# Fitting an antibody Fv to a bacterial short-chain dehydrogenase

This site mixes hydrophobic strand and helix surfaces with loops that expose charged groups and backbone. A binder has to cover the nonpolar parts without stranding polar atoms that give up their water. The target is a bacterial short-chain dehydrogenase, and the binder is an antibody Fv.

Target sequence: MYEDFGEILINGGNRGLGLGFVKQLLSQAPQKIFATYRSAETAKELLELATNNPRVLIPILADSTCEEDVSNVAKMVSQETNKLDLVINCVGYLHNAEHGPEKSLRQINANQLLESAKMNALPTLLLAKYFQKLLKHDQPSVFSAISA

Starting binder: VH: QVQLVQSGAEVKKPGASVKVSCKASGYTSRFPLLSWVRQAPGQGIEWMGWINANVDHKNYAQKVQGRVTMTTDRSTSTAYMDLRSLRSDDTAVYYCAREVRIPGPSKGRRVPELVWGQGTTVTVSS VL: DVVMTQSPLSLPVTLGQPASISCRSSQSLLRGNRNNFLNWFQQRPGQSPRRLIYKVSIRDSGVPDRFSGSGSGTDFTLKISRVEAEDVGFYYCMQGYGSSDTFGGGTKVEIK

Every structure and binding outcome here comes from computation, not from experiment. H: and L: mark the binder's heavy and light chains, numbered sequentially along each chain, and unprefixed residues belong to the target. Each mutant is built on the baseline, the best design so far, and compared with it.

## 1. L:G98V

Once L:G98V is made, the binder is predicted to grip the target more loosely than the baseline does. The CDR-L3 glycine only grazes target N52 and P54, and with valine no reliable pose emerges. A branched side chain may crowd the loop or restrict a backbone that needs glycine's freedom.

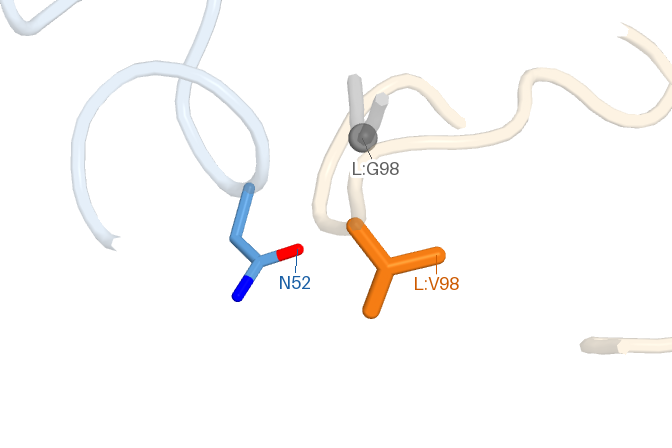
L:G98V beside target N52, with the old side chain gray, the new one orange and target residues blue. Here and below, any dashes link polar atoms that lie close in one sampled model; some don't hold up in repeat predictions, and the text doesn't count them.

## 2. H:L33D/H:R101N/L:G96W

With H:L33D/H:R101N/L:G96W introduced, predicted affinity falls. In the baseline, H:L33 rests against target R55, L:G96 skims the same residue, and H:R101 lies along Q79 and E80, hydrogen bonding to the E80 backbone. Aspartate might seem a natural partner for R55, but the mutant has no dependable pose, and the loss cannot be assigned to one swap.

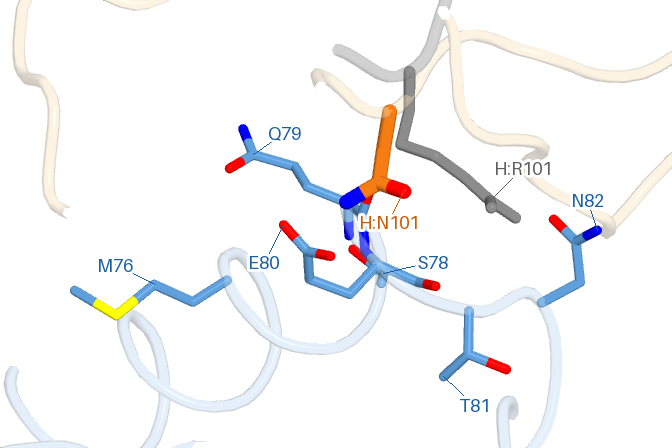
H:R101N near target Q79 and E80, with the mutant overlaid on the baseline pose.

## 3. H:F31N

Following H:F31N, the modelled complex shows impaired binding. The CDR-H1 phenylalanine sits among target F34, I58, I60, M76 and E80, a largely hydrophobic patch. Asparagine yields no trustworthy pose, plausibly because a small polar amide is a poor cover for that surface.

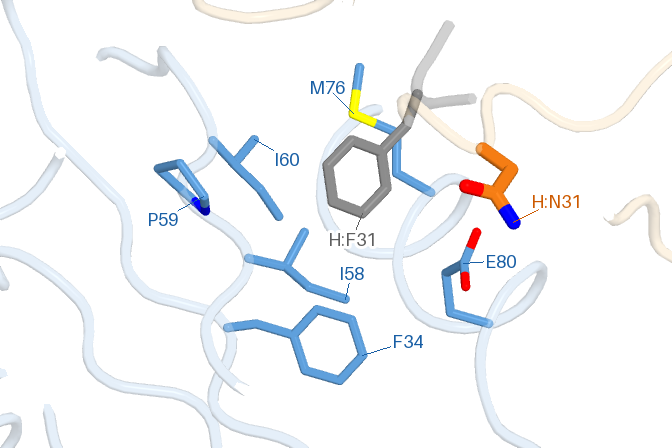
H:F31N among target F34, I58, I60 and M76, with the mutant overlaid on the baseline pose.

## 4. H:F31P/L:G98A/L:S99T

Binding-wise, the H:F31P/L:G98A/L:S99T mutant is predicted to be impaired. It removes the aromatic ring from the hydrophobic patch and enlarges two CDR-L3 residues that brush target N52 and P54. Its placement is uncertain, and any of the swaps could be responsible.

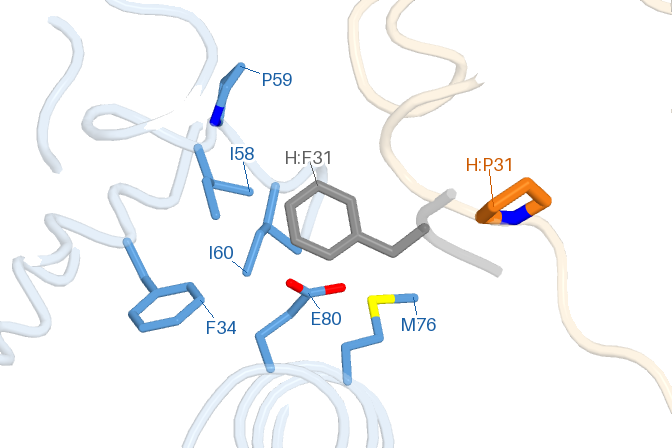
H:F31P near target F34, I58, I60 and M76, with the mutant overlaid on the baseline pose.

## 5. L:G98Q

Once L:G98Q is made, the binder is expected to hold the target less tightly than the baseline. Glutamine could in principle hydrogen bond to target N52, yet no credible pose results. Polar and nonpolar replacements both lose here, which suggests a constraint on space or backbone shape.

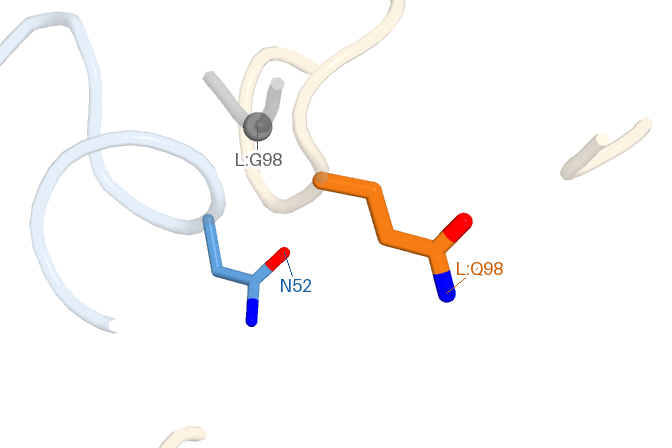
L:G98Q beside target N52.

## 6. L:S99P

With L:S99P introduced, computed affinity rises. Serine makes only glancing contact with target T51, N52 and P54, whereas proline settles against T51 at the end of a helix. The ring may add packing or favor a useful CDR-L3 shape. This mutant becomes the baseline.

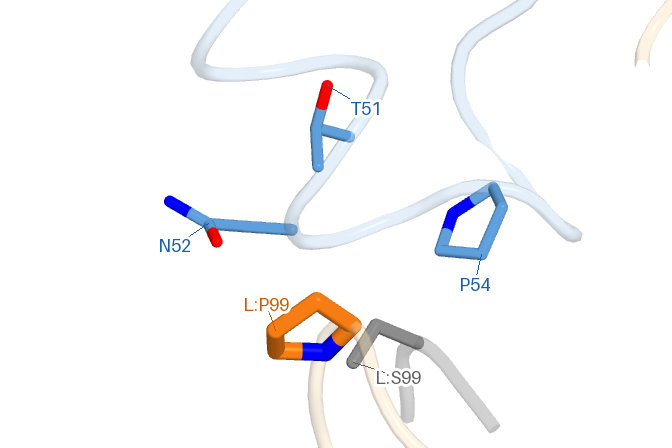
L:S99P near target T51, N52 and P54.

## 7. L:G32S

Following L:G32S, predicted binding is essentially unchanged. The CDR-L1 glycine hardly reaches target S27, while serine hydrogen bonds to its backbone. The bond may merely replace one to water, and the swap is not kept.

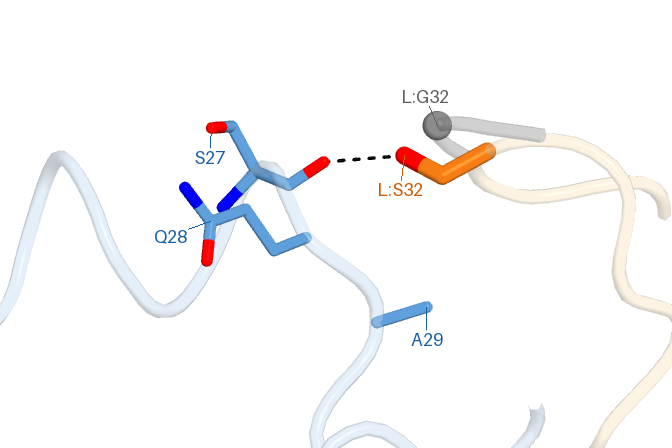
L:G32S near target S27, Q28 and A29.

## 8. H:R110E

Binding-wise, the H:R110E mutant is modelled as about equal to the baseline, which stays. The CDR-H3 residue loses its backbone hydrogen bond to target N82 and keeps only faint contact, while H:N54 gains a bond to E80. These changes may offset each other, and the charge here seems to matter little.

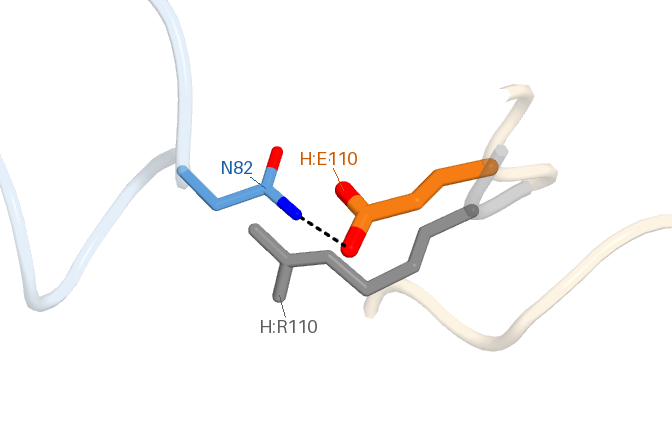
H:R110E beside target N82, with the old binder overlaid on the new pose.

## 9. L:R34A

Once L:R34A is made, the binder is predicted to grip about as tightly as the baseline. The CDR-L1 arginine leans on target A29. Alanine has no lasting contact and the pose shifts, so this arginine appears dispensable, though the baseline retains it.

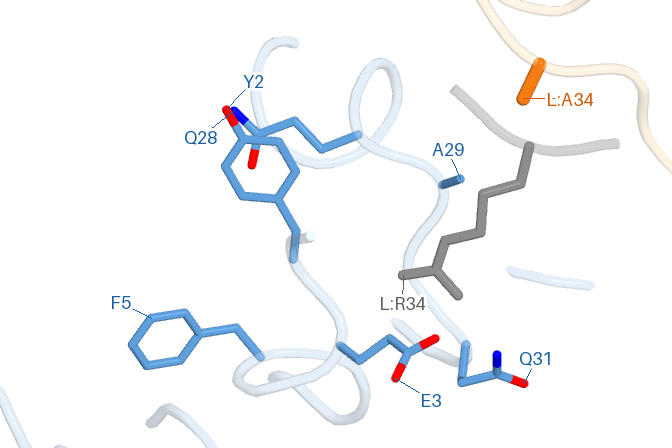
L:R34A near target Q28, A29 and Q31.

## 10. H:H57Y

With H:H57Y introduced, predicted affinity falls sharply. The CDR-H2 histidine nestles against target L47, A50 and T51, hydrogen bonding to T51 and the L47 backbone. Tyrosine leaves the pose unresolved, perhaps because its longer ring system cannot fit against this helix.

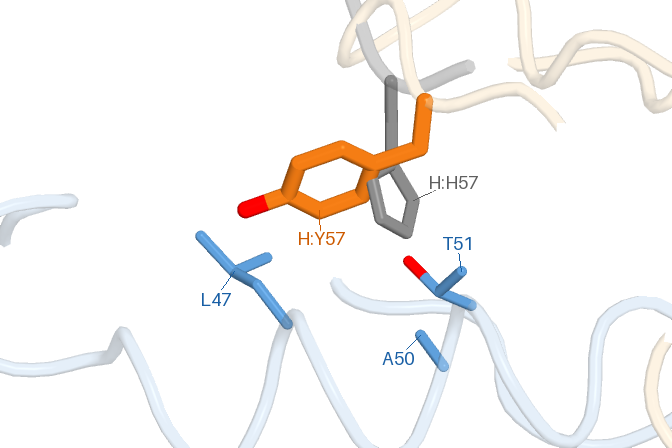
H:H57Y against target L47, A50 and T51.

## 11. H:N52R

Following H:N52R, the modelled complex shows greatly improved binding. The CDR-H2 asparagine has no consistent target contact. Arginine reaches across to hydrogen bond with the backbone of target P54 and L57 and lies against P59. Its length and its guanidinium donors probably let it satisfy carbonyls that asparagine cannot reach. This is the new baseline.

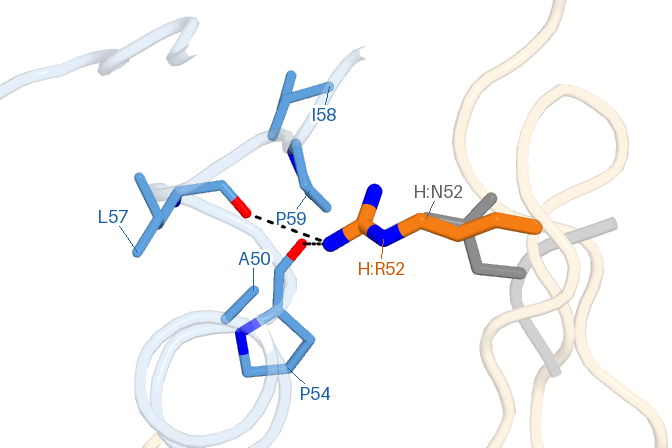
H:N52R near target P54, L57 and P59.

## 12. H:F31L/H:H57L/H:R101N

Binding-wise, the H:F31L/H:H57L/H:R101N mutant is predicted to be improved, and it becomes the baseline. In the preceding model, H:F31 no longer makes steady contact; leucine now occupies the patch of target F34, I58, I60, M76 and E80. H:L57 trades histidine's hydrogen bonds for nonpolar contact with L47 and A50. H:N101 gives up arginine's bond to the E80 backbone and only brushes Q79 and E80.

CDR-H1 also engages the nearby helix: H:Y27 meets target Q79, H:S29 hydrogen bonds to E80, and the H:R30 backbone bonds to Q79. Meanwhile, H:R52 loses its contacts with target L57 and P59, and L:P99 leaves T51. Better hydrophobic fit is a plausible explanation, but no single swap can be credited.

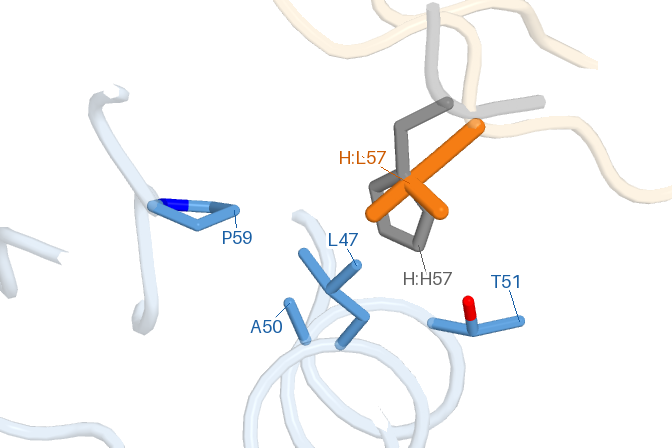
H:H57L near target L47, A50 and T51.

## 13. H:V55I/H:K107R/H:R110L

Once H:V55I/H:K107R/H:R110L is made, the expected grip stays about the same. H:I55 keeps valine's contact with target P59 but not Y37, and H:107 stays off the target with either side chain. H:L110 exchanges a backbone hydrogen bond for packing against T81 and N82. Elsewhere, H:L57 leaves L47 and L:R34 loses a bond to the A29 backbone. Nothing is carried forward.

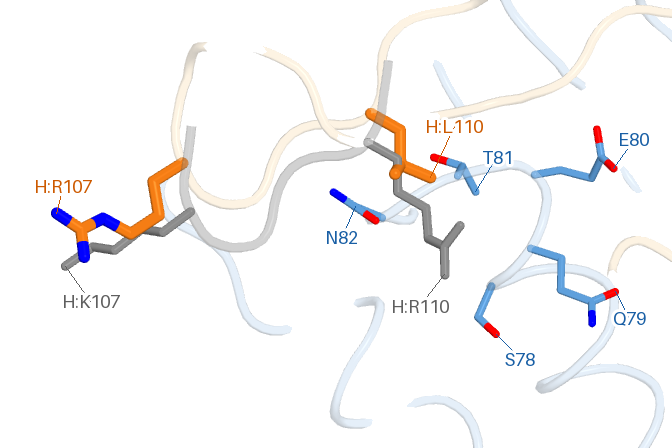
H:R110L and H:K107R, with target Q79, E80, T81 and N82.

## 14. H:R110L

With H:R110L introduced alone, computed affinity holds steady. Contact with target T81 replaces the backbone bond to N82. Arginine, glutamate and leucine all seem tolerated here, and the baseline keeps arginine.

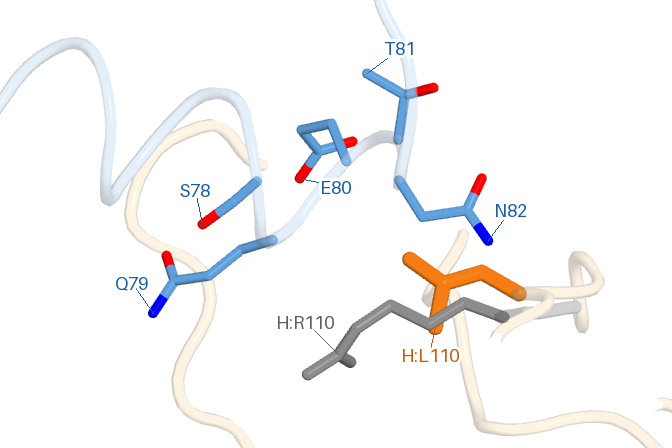
H:R110L near target T81 and N82.

## 15. L:P99G

Following L:P99G, the complex shows no clear change in predicted binding. Proline now rests against target N52, and glycine instead offers a backbone-to-backbone hydrogen bond to it, while L:R34 loses its bond to the A29 backbone. The new bond may compensate for the missing ring. Proline stays.

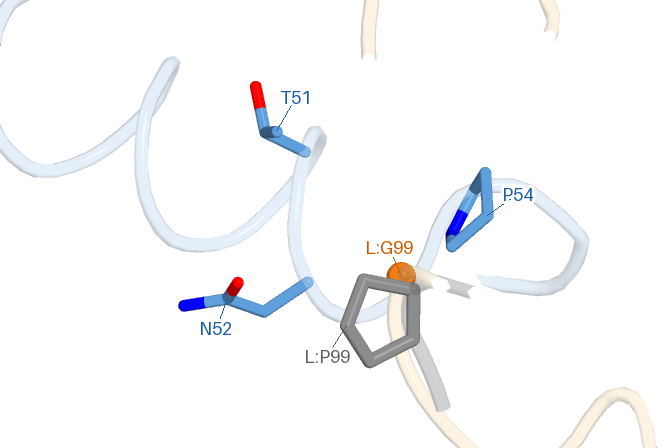
L:P99G near target T51, N52 and P54.

## 16. H:L33R/H:R109G/L:F37M

Binding-wise, the H:L33R/H:R109G/L:F37M mutant is predicted to be impaired. H:R33 keeps leucine's contacts with target P54 and R55 but brings a positive charge close to R55. L:M37 touches R55 where phenylalanine touched V56, and H:109 still only grazes N82.

H:S29 gains contact with target Q79, and H:P32 and H:N101 with E80, but H:R30 loses M76 and its bond to Q79, and H:R52 leaves I58. Charge repulsion is a reasonable suspect, though these swaps are not tested separately.

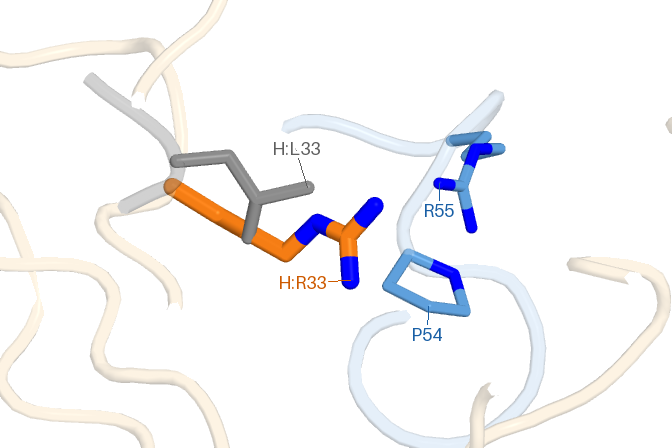
H:L33R beside target P54 and R55.

## The resulting design

The best design is mutant 12, carrying H:F31L/H:N52R/H:H57L/H:R101N/L:S99P. It is predicted to bind far better than the start, with a confidently modelled interface.

Final binder: VH: QVQLVQSGAEVKKPGASVKVSCKASGYTSRLPLLSWVRQAPGQGIEWMGWIRANVDLKNYAQKVQGRVTMTTDRSTSTAYMDLRSLRSDDTAVYYCAREVNIPGPSKGRRVPELVWGQGTTVTVSS VL: DVVMTQSPLSLPVTLGQPASISCRSSQSLLRGNRNNFLNWFQQRPGQSPRRLIYKVSIRDSGVPDRFSGSGSGTDFTLKISRVEAEDVGFYYCMQGYGPSDTFGGGTKVEIK

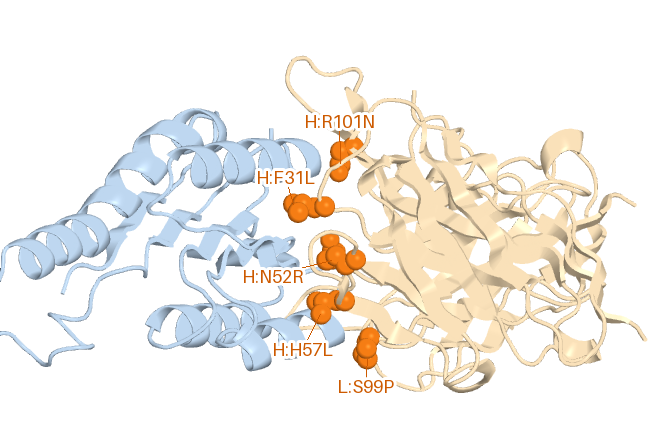
The whole final complex, with the target pale blue, the binder pale orange and side chains that differ from the start as orange spheres.

## What this target wants

The predictions favor a hydrophobic side chain at H:31 to cover target F34, I58, I60 and M76, and a compact residue at H:57 against L47 and A50. The best design uses leucine at both. The clearest single gain comes from arginine at H:52, which reaches the target backbone at P54.

Around these, the final model places H:W50 against target T51 and P54, H:V55 against Y37 and P59, and polar CDR-H1 groups at Q79 and E80. Target R55 is met by neutral H:L33 and a salt bridge from L:D101. CDR-L3 does best with glycine at L:98 and proline or glycine at L:99, while H:110, L:32 and L:34 tolerate the swaps tried.

The models argue against asparagine at H:31, tyrosine at H:57 and added bulk at L:98. Charge at H:33 also deserves caution, although that evidence comes only from combined swaps.